Editing a minibinder against gluconokinase

The surface of bacterial gluconokinase covered by this 67-residue helical binder consisted mostly of loops and the helices beside them. Structures and outcomes here were all computed, so the verdicts reflect predictions rather than measured affinities.

Target sequence: MPAAPDPKAPLPVVVMGVSGSGKSTVAAQLAGRIGLPYIDGDDLHPQSNVDKMHAGTPLDDEDRWPWLDRVAATLNERSAGQGGVILACSALKRAYRDRLRTGTGGNVRFAFLDVDMDEIERRLKRRVHHFMPAHLLQSQFDTLERPGPDETDVLTVPAHGPAEDLVADLARRLGR

Starting binder: MTKEEVARIIQIILAIMQKYNKDFSEEEKEIAKSVLLDGKPEHLKSLLDGLYKAFPNDPILQKYYSQ

Structure prediction before any mutation:
């Protein structure tokens, strides 16, 4: 049976948002700043999902549920013994966030990197070796179900400006 | 597009992303990884087309687009 969370232990934080919003950069820098481990949630995909990718078979939501359960288990493990964790995960759909809430018994916090498509598109177009077609960014925004007002465990971060400033603001808002 | 063609595109994208790793921002890597994991053929082809525009002299990409 999993250990009950220490009521004084900090909650794990999931840094969420569309791909291209800077989730990995912000999550890694935040973790380094506050002295917690960083985990890329995409590294937790079960081998069957990795195999489907290599075989050219699209993932569906049935493939995502076991992955999200492994994310939740990882959040629980780190909260129980280690003072928390910062984990990057897109968590674009409400159902995915709800899966994580259920799997952690509500012992999770989300930091939503709220950046508009025009800003990400401008950043991508300024790259020397720009290769990312803009419509791939649109598909991320089409999938995003923005956190609703009833999702009180979400800290929305306006994600404009340098990552360093976002990280400092987020650390402050998390009491760090 | 056949499953085999999609799998070949994925293999090429992975090889190119590894070869030119230092040329990509973390944000670009985030988007590419999501496209690979989602596995939609039209998105994968669009990503490969973009990589070809960025690295038109790469021999793997030249071989693919010469067919």
């Amino acid at each position: 049976m999993p250990a009950a969370p220490d009521p004084k232990a900090p909650l794990p934080v999931v840094v969420m948002g569309v791909s291209g919003s800077g989730k990995s950069t912000v999550a890694a820098q935040l973790a380094g700043r506050i002295g917690l481990p960083y985990i890329d949630g995409d590294d937790l995909h079960p081998q069957s999902n990795v195999d489907k990718m290599h075989a050219g078979t699209p993932l569906d939501d049935e493939d995502r549920w076991p992955w999200l359960d492994r994310v939740a288990a990882t959040l629980n493990e780190r909260s129980a013994g280690q003072g928390g964790v910062i984990l990057a995960c897109s968590a674009l759909k409400r159902a995915y966030r709800d899966r994580l809430r259920t799997g952690t018994g509500g012992n999770v916090r989300f930091a939503f990197l709220d950046v508009d498509m025009d800003e990400i598109e401008r950043r991508l177009k300024r790259r020397v070796h720009h290769f990312m077609p803009a419509h791939l960014l649109q598909s991320q925004f089409d999938t995003l179900e923005r956190p609703g007002p009833d999702e009180t465990d979400v800290l929305t971060v306006p994600a404009h400006g340098p990552a360093e400033d976002l990280v400092a603001d987020l650390a402050r808002r998390l009491g760090r | 597009m056949t499953k085999e063609e999609v799998a070949r595109i994925i293999q090429i994208i992975l090889a190119i992303m590894q070869k030119y790793n230092k040329d990509f921002s973390e944000e670009e890597k985030e988007i590419a990884k999501s496209v690979l994991l989602d596995g939609k053929p039209e998105h994968l082809k669009s990503l490969l087309d973009g990589l070809y525009k960025a690295f038109p002299n790469d021999p793997i990409l030249q071989k693919y687009y010469s067919q």

Below, binder residues go by position, while names such as K23 always belong to the target. Each candidate was made from, and compared with, the best design so far, called the working design.

1. Under L to F at position 37, predicted affinity for the target went up. In the binder's second helix, leucine had rested against D42 and H45, whereas phenylalanine lay against H45, M53 and L59. The larger ring probably gained by reaching those hydrophobic side chains. This candidate became the working design.

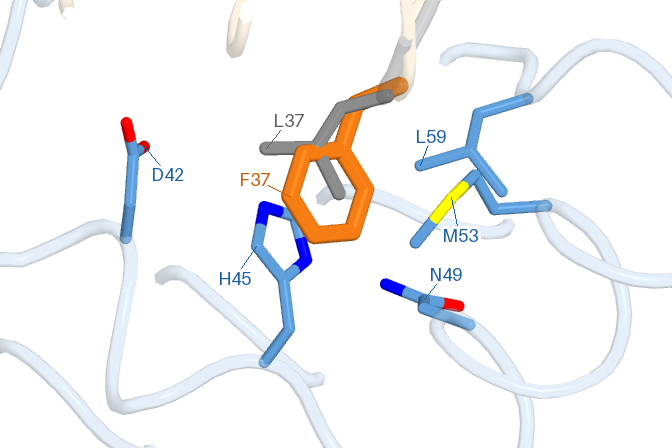
L to F at position 37 near the target's H45, M53 and L59, with the old side chain gray, the new one orange and target residues blue. These views use one predicted model apiece and draw its polar contacts as dashes; a bond that most other predictions lack is treated as absent in the text.

2. Relative to the working design, H to E at position 43 seemed to leave modelled complex formation unaffected. Both side chains touched L136 from the third helix, suggesting that this contact was indifferent to the added charge. The edit was not kept.

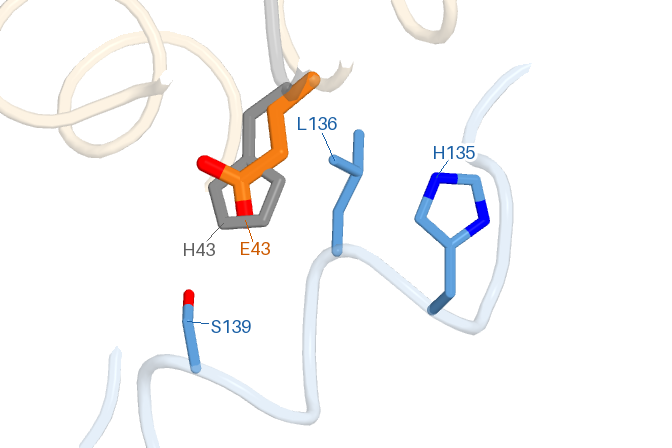
H to E at position 43, beside the target's H135, L136 and S139.

3. The variant with K to R at position 3, F to E at position 37 and G to H at position 50 was predicted to be a far weaker binder. It could not be placed reliably on the target. Positions 3 and 50 had made only marginal contact, so putting a charge beside M53 and L59 at position 37 was a plausible cause, though not an isolated one. The working design stood.

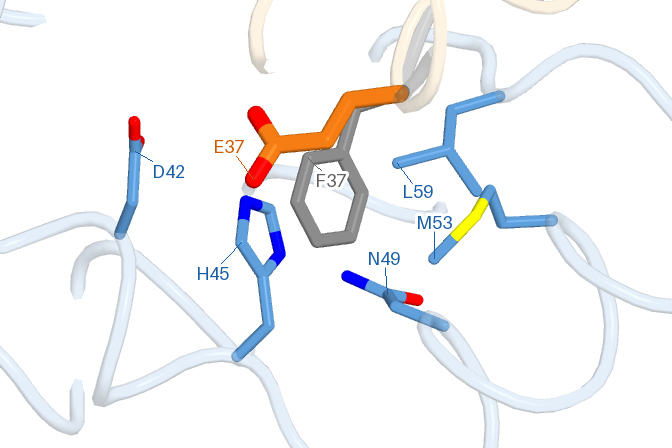
F to E at position 37, laid onto the earlier design's pose, near the target's H45, M53 and L59.

4. Predicted binding after G to V at position 50 was worse than that of the working design. Glycine in the third helix had only grazed F131, while valine met F131, M132 and P133. However, positions 47 and 51 lost F131, and position 38 lost its salt bridge to R64. The added bulk may have displaced better contacts, and the edit was dropped.

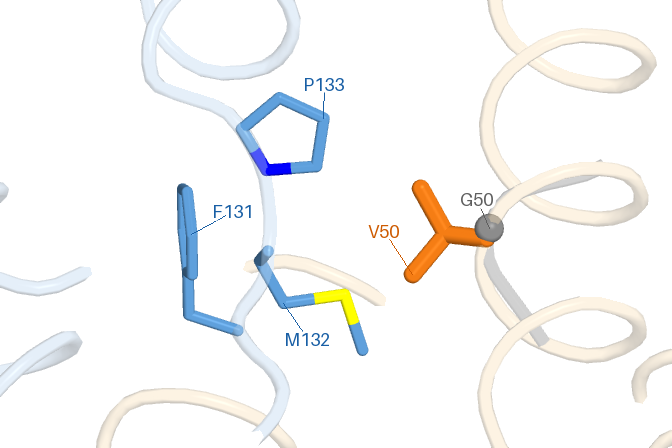
G to V at position 50, beside the target's F131, M132 and P133.

5. The binder with F to W at position 24, E to D at position 28 and E to T at position 30 underperformed the working design in the prediction. Tryptophan kept F131, and aspartate kept the R127 salt bridge but lost L124. At position 30, glutamate had bridged to K23 and hydrogen-bonded to the backbone of G20, K23 and S24; threonine retained just a hydrogen bond to S24. That looked like the main loss, although the edits were not separated. None was kept.

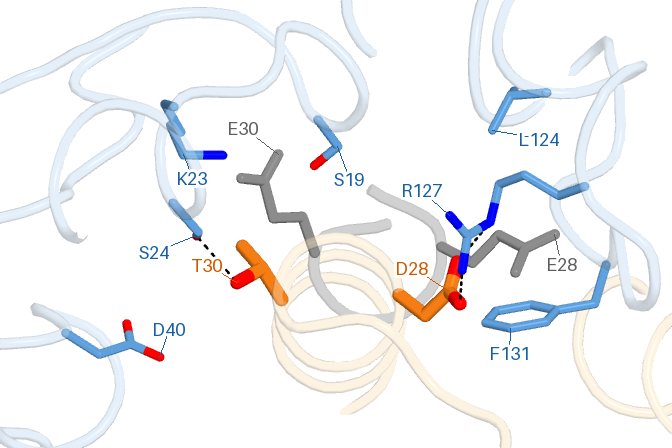
E to T at position 30 and E to D at position 28, near the target's K23, S24, L124 and R127.

6. Carrying E to R at position 28, the binder was expected to attach less firmly. Arginine still touched L124 and F131 and hydrogen-bonded to the L124 backbone, but the salt bridge to R127 vanished, as did position 23's backbone hydrogen bond to it. A positive charge probably sat poorly beside the target's arginine. Glutamate stayed.

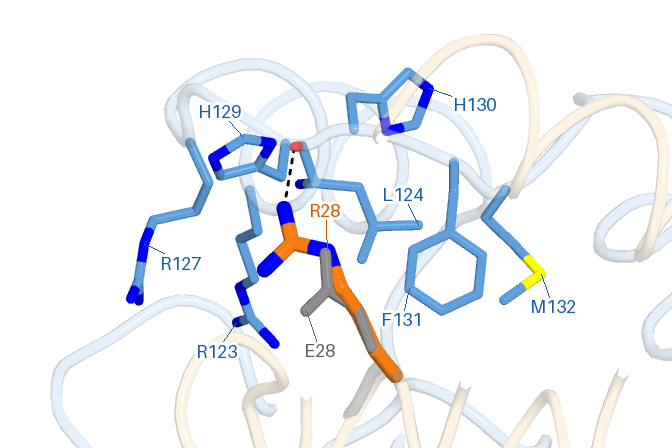
E to R at position 28, near the target's L124, R127 and F131.

7. Under I to G at position 31, computed affinity went down. Isoleucine had nestled among S19, G20, L124, M132 and L137, while glycine merely brushed S19 and M132. The edit likely left a hydrophobic hollow unfilled and may also have loosened the second helix. It was discarded.

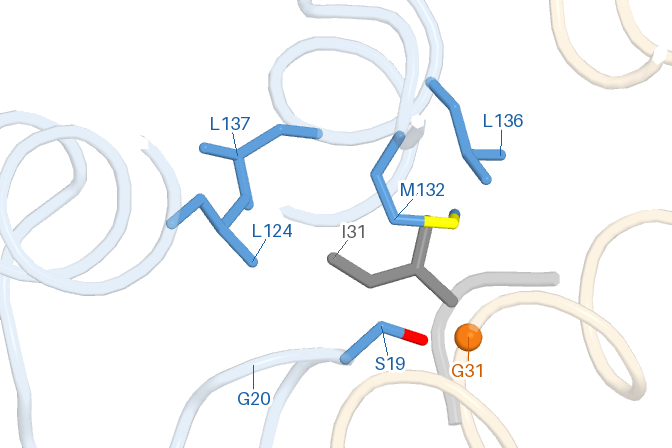
I to G at position 31, among the target's S19, L124, M132 and L137.

8. Together, I to V at position 31, A to G at position 32 and D to P at position 38 seemed to disfavor modelled complex formation. Valine kept S19 and M132 but fell short of G20, L124 and L137, while position 32 remained peripheral. Proline traded the R64 salt bridge for contact and a backbone hydrogen bond with L59. Underfilling at position 31 would agree with candidate 7, but any of the edits could have contributed. The working design was unchanged.

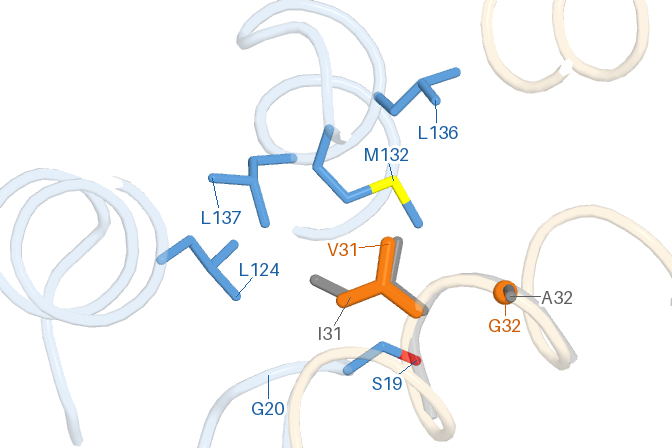
I to V at position 31 and A to G at position 32, near the target's L124, M132 and L137.

9. The variant with V to T at position 6, F to M at position 24 and S to A at position 25 was an equivalent binder by prediction. These positions kept their respective partners, G56, F131 and R127. Position 28 exchanged its R127 salt bridge for hydrogen bonds to the backbone of F131 and M132, suggesting that the bridge itself was replaceable. The edits were not carried forward.

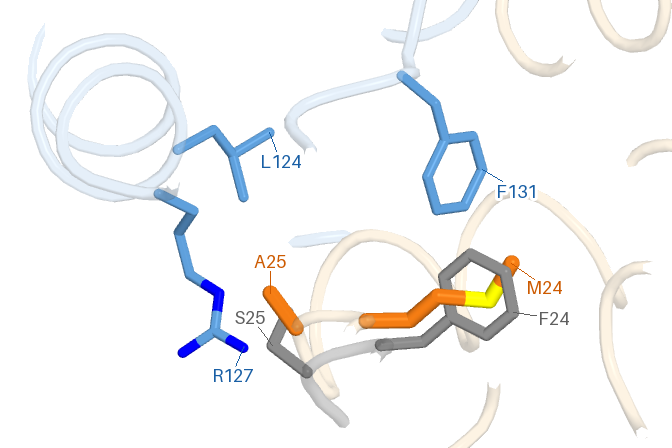
F to M at position 24 and S to A at position 25, near the target's R127 and F131.

10. Computed binding after E to F at position 27 was worse than the working design's. Like glutamate, phenylalanine touched G20 and G22, and it also reached R123, so the contacts did not readily explain the decline. A negative charge may simply have suited the neighborhood of R123 better. The edit was set aside.

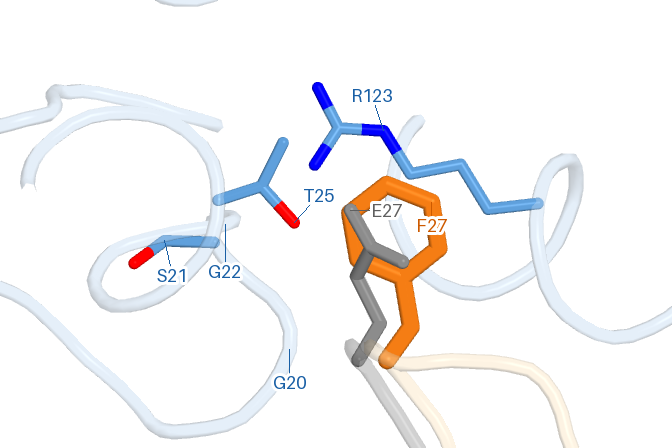
E to F at position 27, near the target's G20, G22 and R123.

11. The binder with E to Q at position 27, E to L at position 28 and E to Q at position 30 was predicted to underperform the working design by a wide margin. Position 27 shifted from G22 toward R123, and leucine touched F131 and M132 without bridging to R127. Glutamine at position 30 held S24 but lost the K23 salt bridge and the backbone hydrogen bonds. Since it is nearly glutamate's size, lost charge was a likely cause, though no single edit could be blamed. All were dropped.

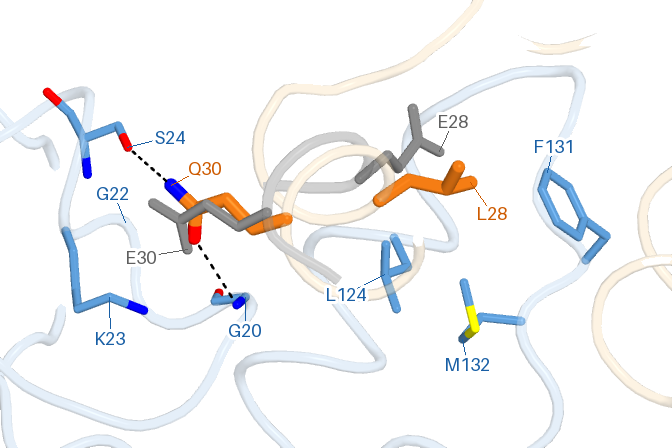
E to Q at position 30 and E to L at position 28, near the target's K23, S24 and F131.

12. Carrying E to H at position 27, V to F at position 35 and D to M at position 38, the binder was expected to attach far less firmly. Histidine hydrogen-bonded to the G20 backbone and touched R123, phenylalanine stayed on L136, and methionine lay against R64 without a salt bridge. Removing acids near the target's arginines, or crowding at position 35, could have been responsible. The working design remained.

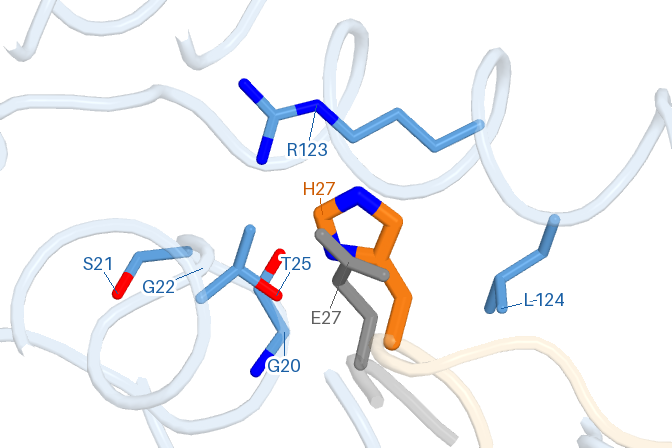
E to H at position 27, near the target's G20, G22 and R123.

13. Under E to L at position 28, E to Y at position 30 and A to K at position 32, predicted affinity fell steeply, and no dependable bound arrangement emerged. The glutamates that had paired with R127 and K23 were gone, and lysine had replaced an alanine just skimming M132. Tyrosine was probably too bulky for the loop around G20, but its share was unknown. Nothing was kept.

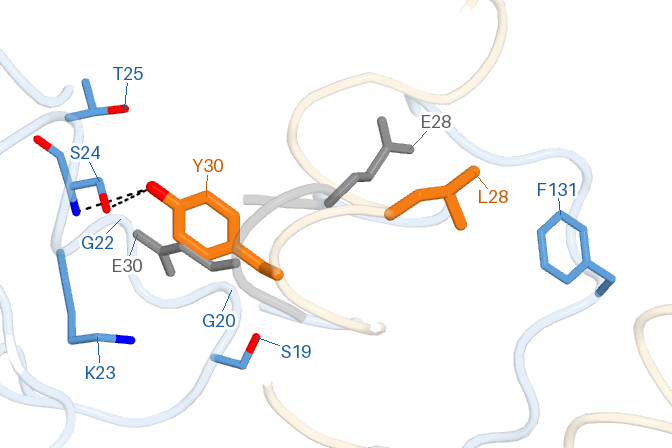
E to Y at position 30 and E to L at position 28, near the target's G20, K23 and F131.

14. Relative to the working design, S to D at position 46 with L to M at position 51 seemed to leave modelled complex formation unchanged. Aspartate preserved the hydrogen bond to H135, and methionine preserved the contact with F131. Each apparently did its predecessor's job, and neither was adopted.

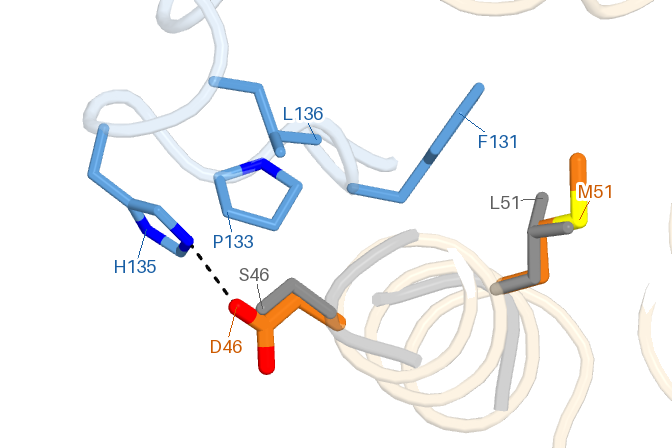
S to D at position 46 and L to M at position 51, near the target's H135 and F131.

15. The variant with I to A at position 10 and F to L at position 24 was predicted to be a stronger binder. Alanine largely gave up isoleucine's contact with M53, while leucine kept F131. Positions 14 and 44 newly reached H54 and G56, and position 33 gained a salt bridge to D42. Less bulk may have let the helices settle closer, though neither edit was tested alone. This became the working design.

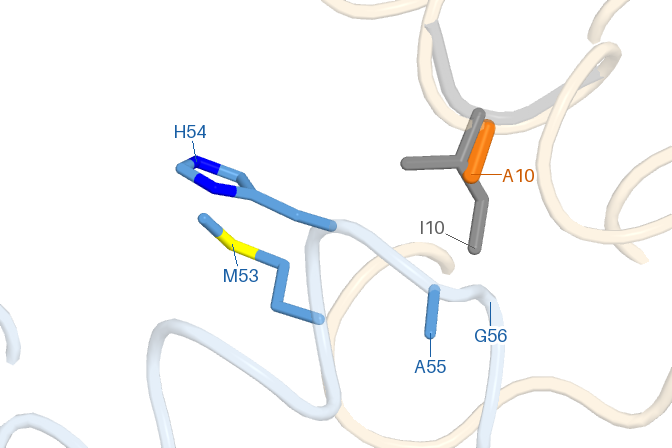
I to A at position 10, beside the target's M53, H54, A55 and G56.

16. Predicted binding after R to E at position 8, D to N at position 38 and H to E at position 43 was better than the working design's. Position 8 made no lasting contact before or after, and position 43 stayed on L136. Asparagine replaced the R64 salt bridge with a hydrogen bond, and position 34 gained one to Q140. The edit at position 43 had been neutral alone in candidate 2, but the contacts did not establish the source of the gain. All were kept.

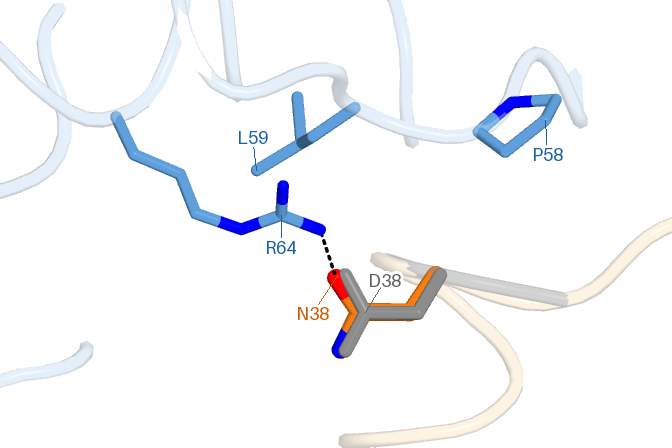
D to N at position 38, near the target's P58, L59 and R64.

That last candidate was the best overall, combining the edits of candidates 1, 15 and 16. Its interface was modelled with confidence, and its predicted binding was far better than the starting binder's.

Final binder: MTKEEVAEIAQIILAIMQKYNKDLSEEEKEIAKSVLFNGKPEELKSLLDGLYKAFPNDPILQKYYSQ

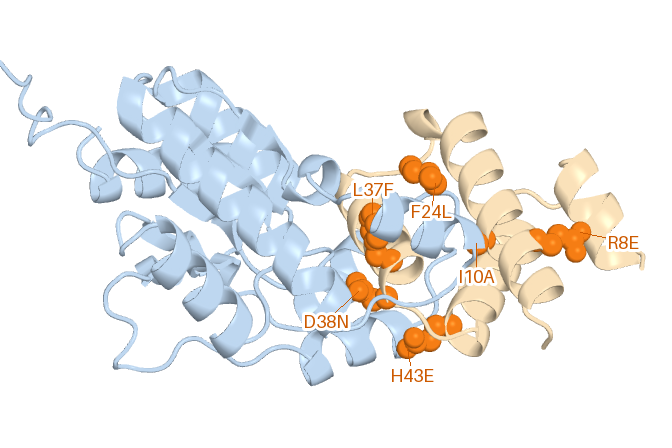
The final complex, with the target pale blue, the binder pale orange and side chains that differ from the start as orange spheres.

The predictions favored an interface carried by the binder's second helix. Glutamate at position 30 engaged K23 and the backbone from G20 to S24, and every candidate replacing it fared worse, though always alongside other edits. Glutamates were also preferred at positions 27 and 28, near R123 and R127. Position 31 called for a hydrophobic side chain as large as isoleucine, and position 37 for phenylalanine against H45, M53 and L59.

Around that core, the favored design had a polar partner for R64 at position 38, alanine at position 10, and leucines at positions 24, 47 and 51 against F131. The predictions argued against removing the second helix's acids at positions 27, 28 and 30, placing a positive charge beside R127, shrinking position 31 or adding bulk at position 50.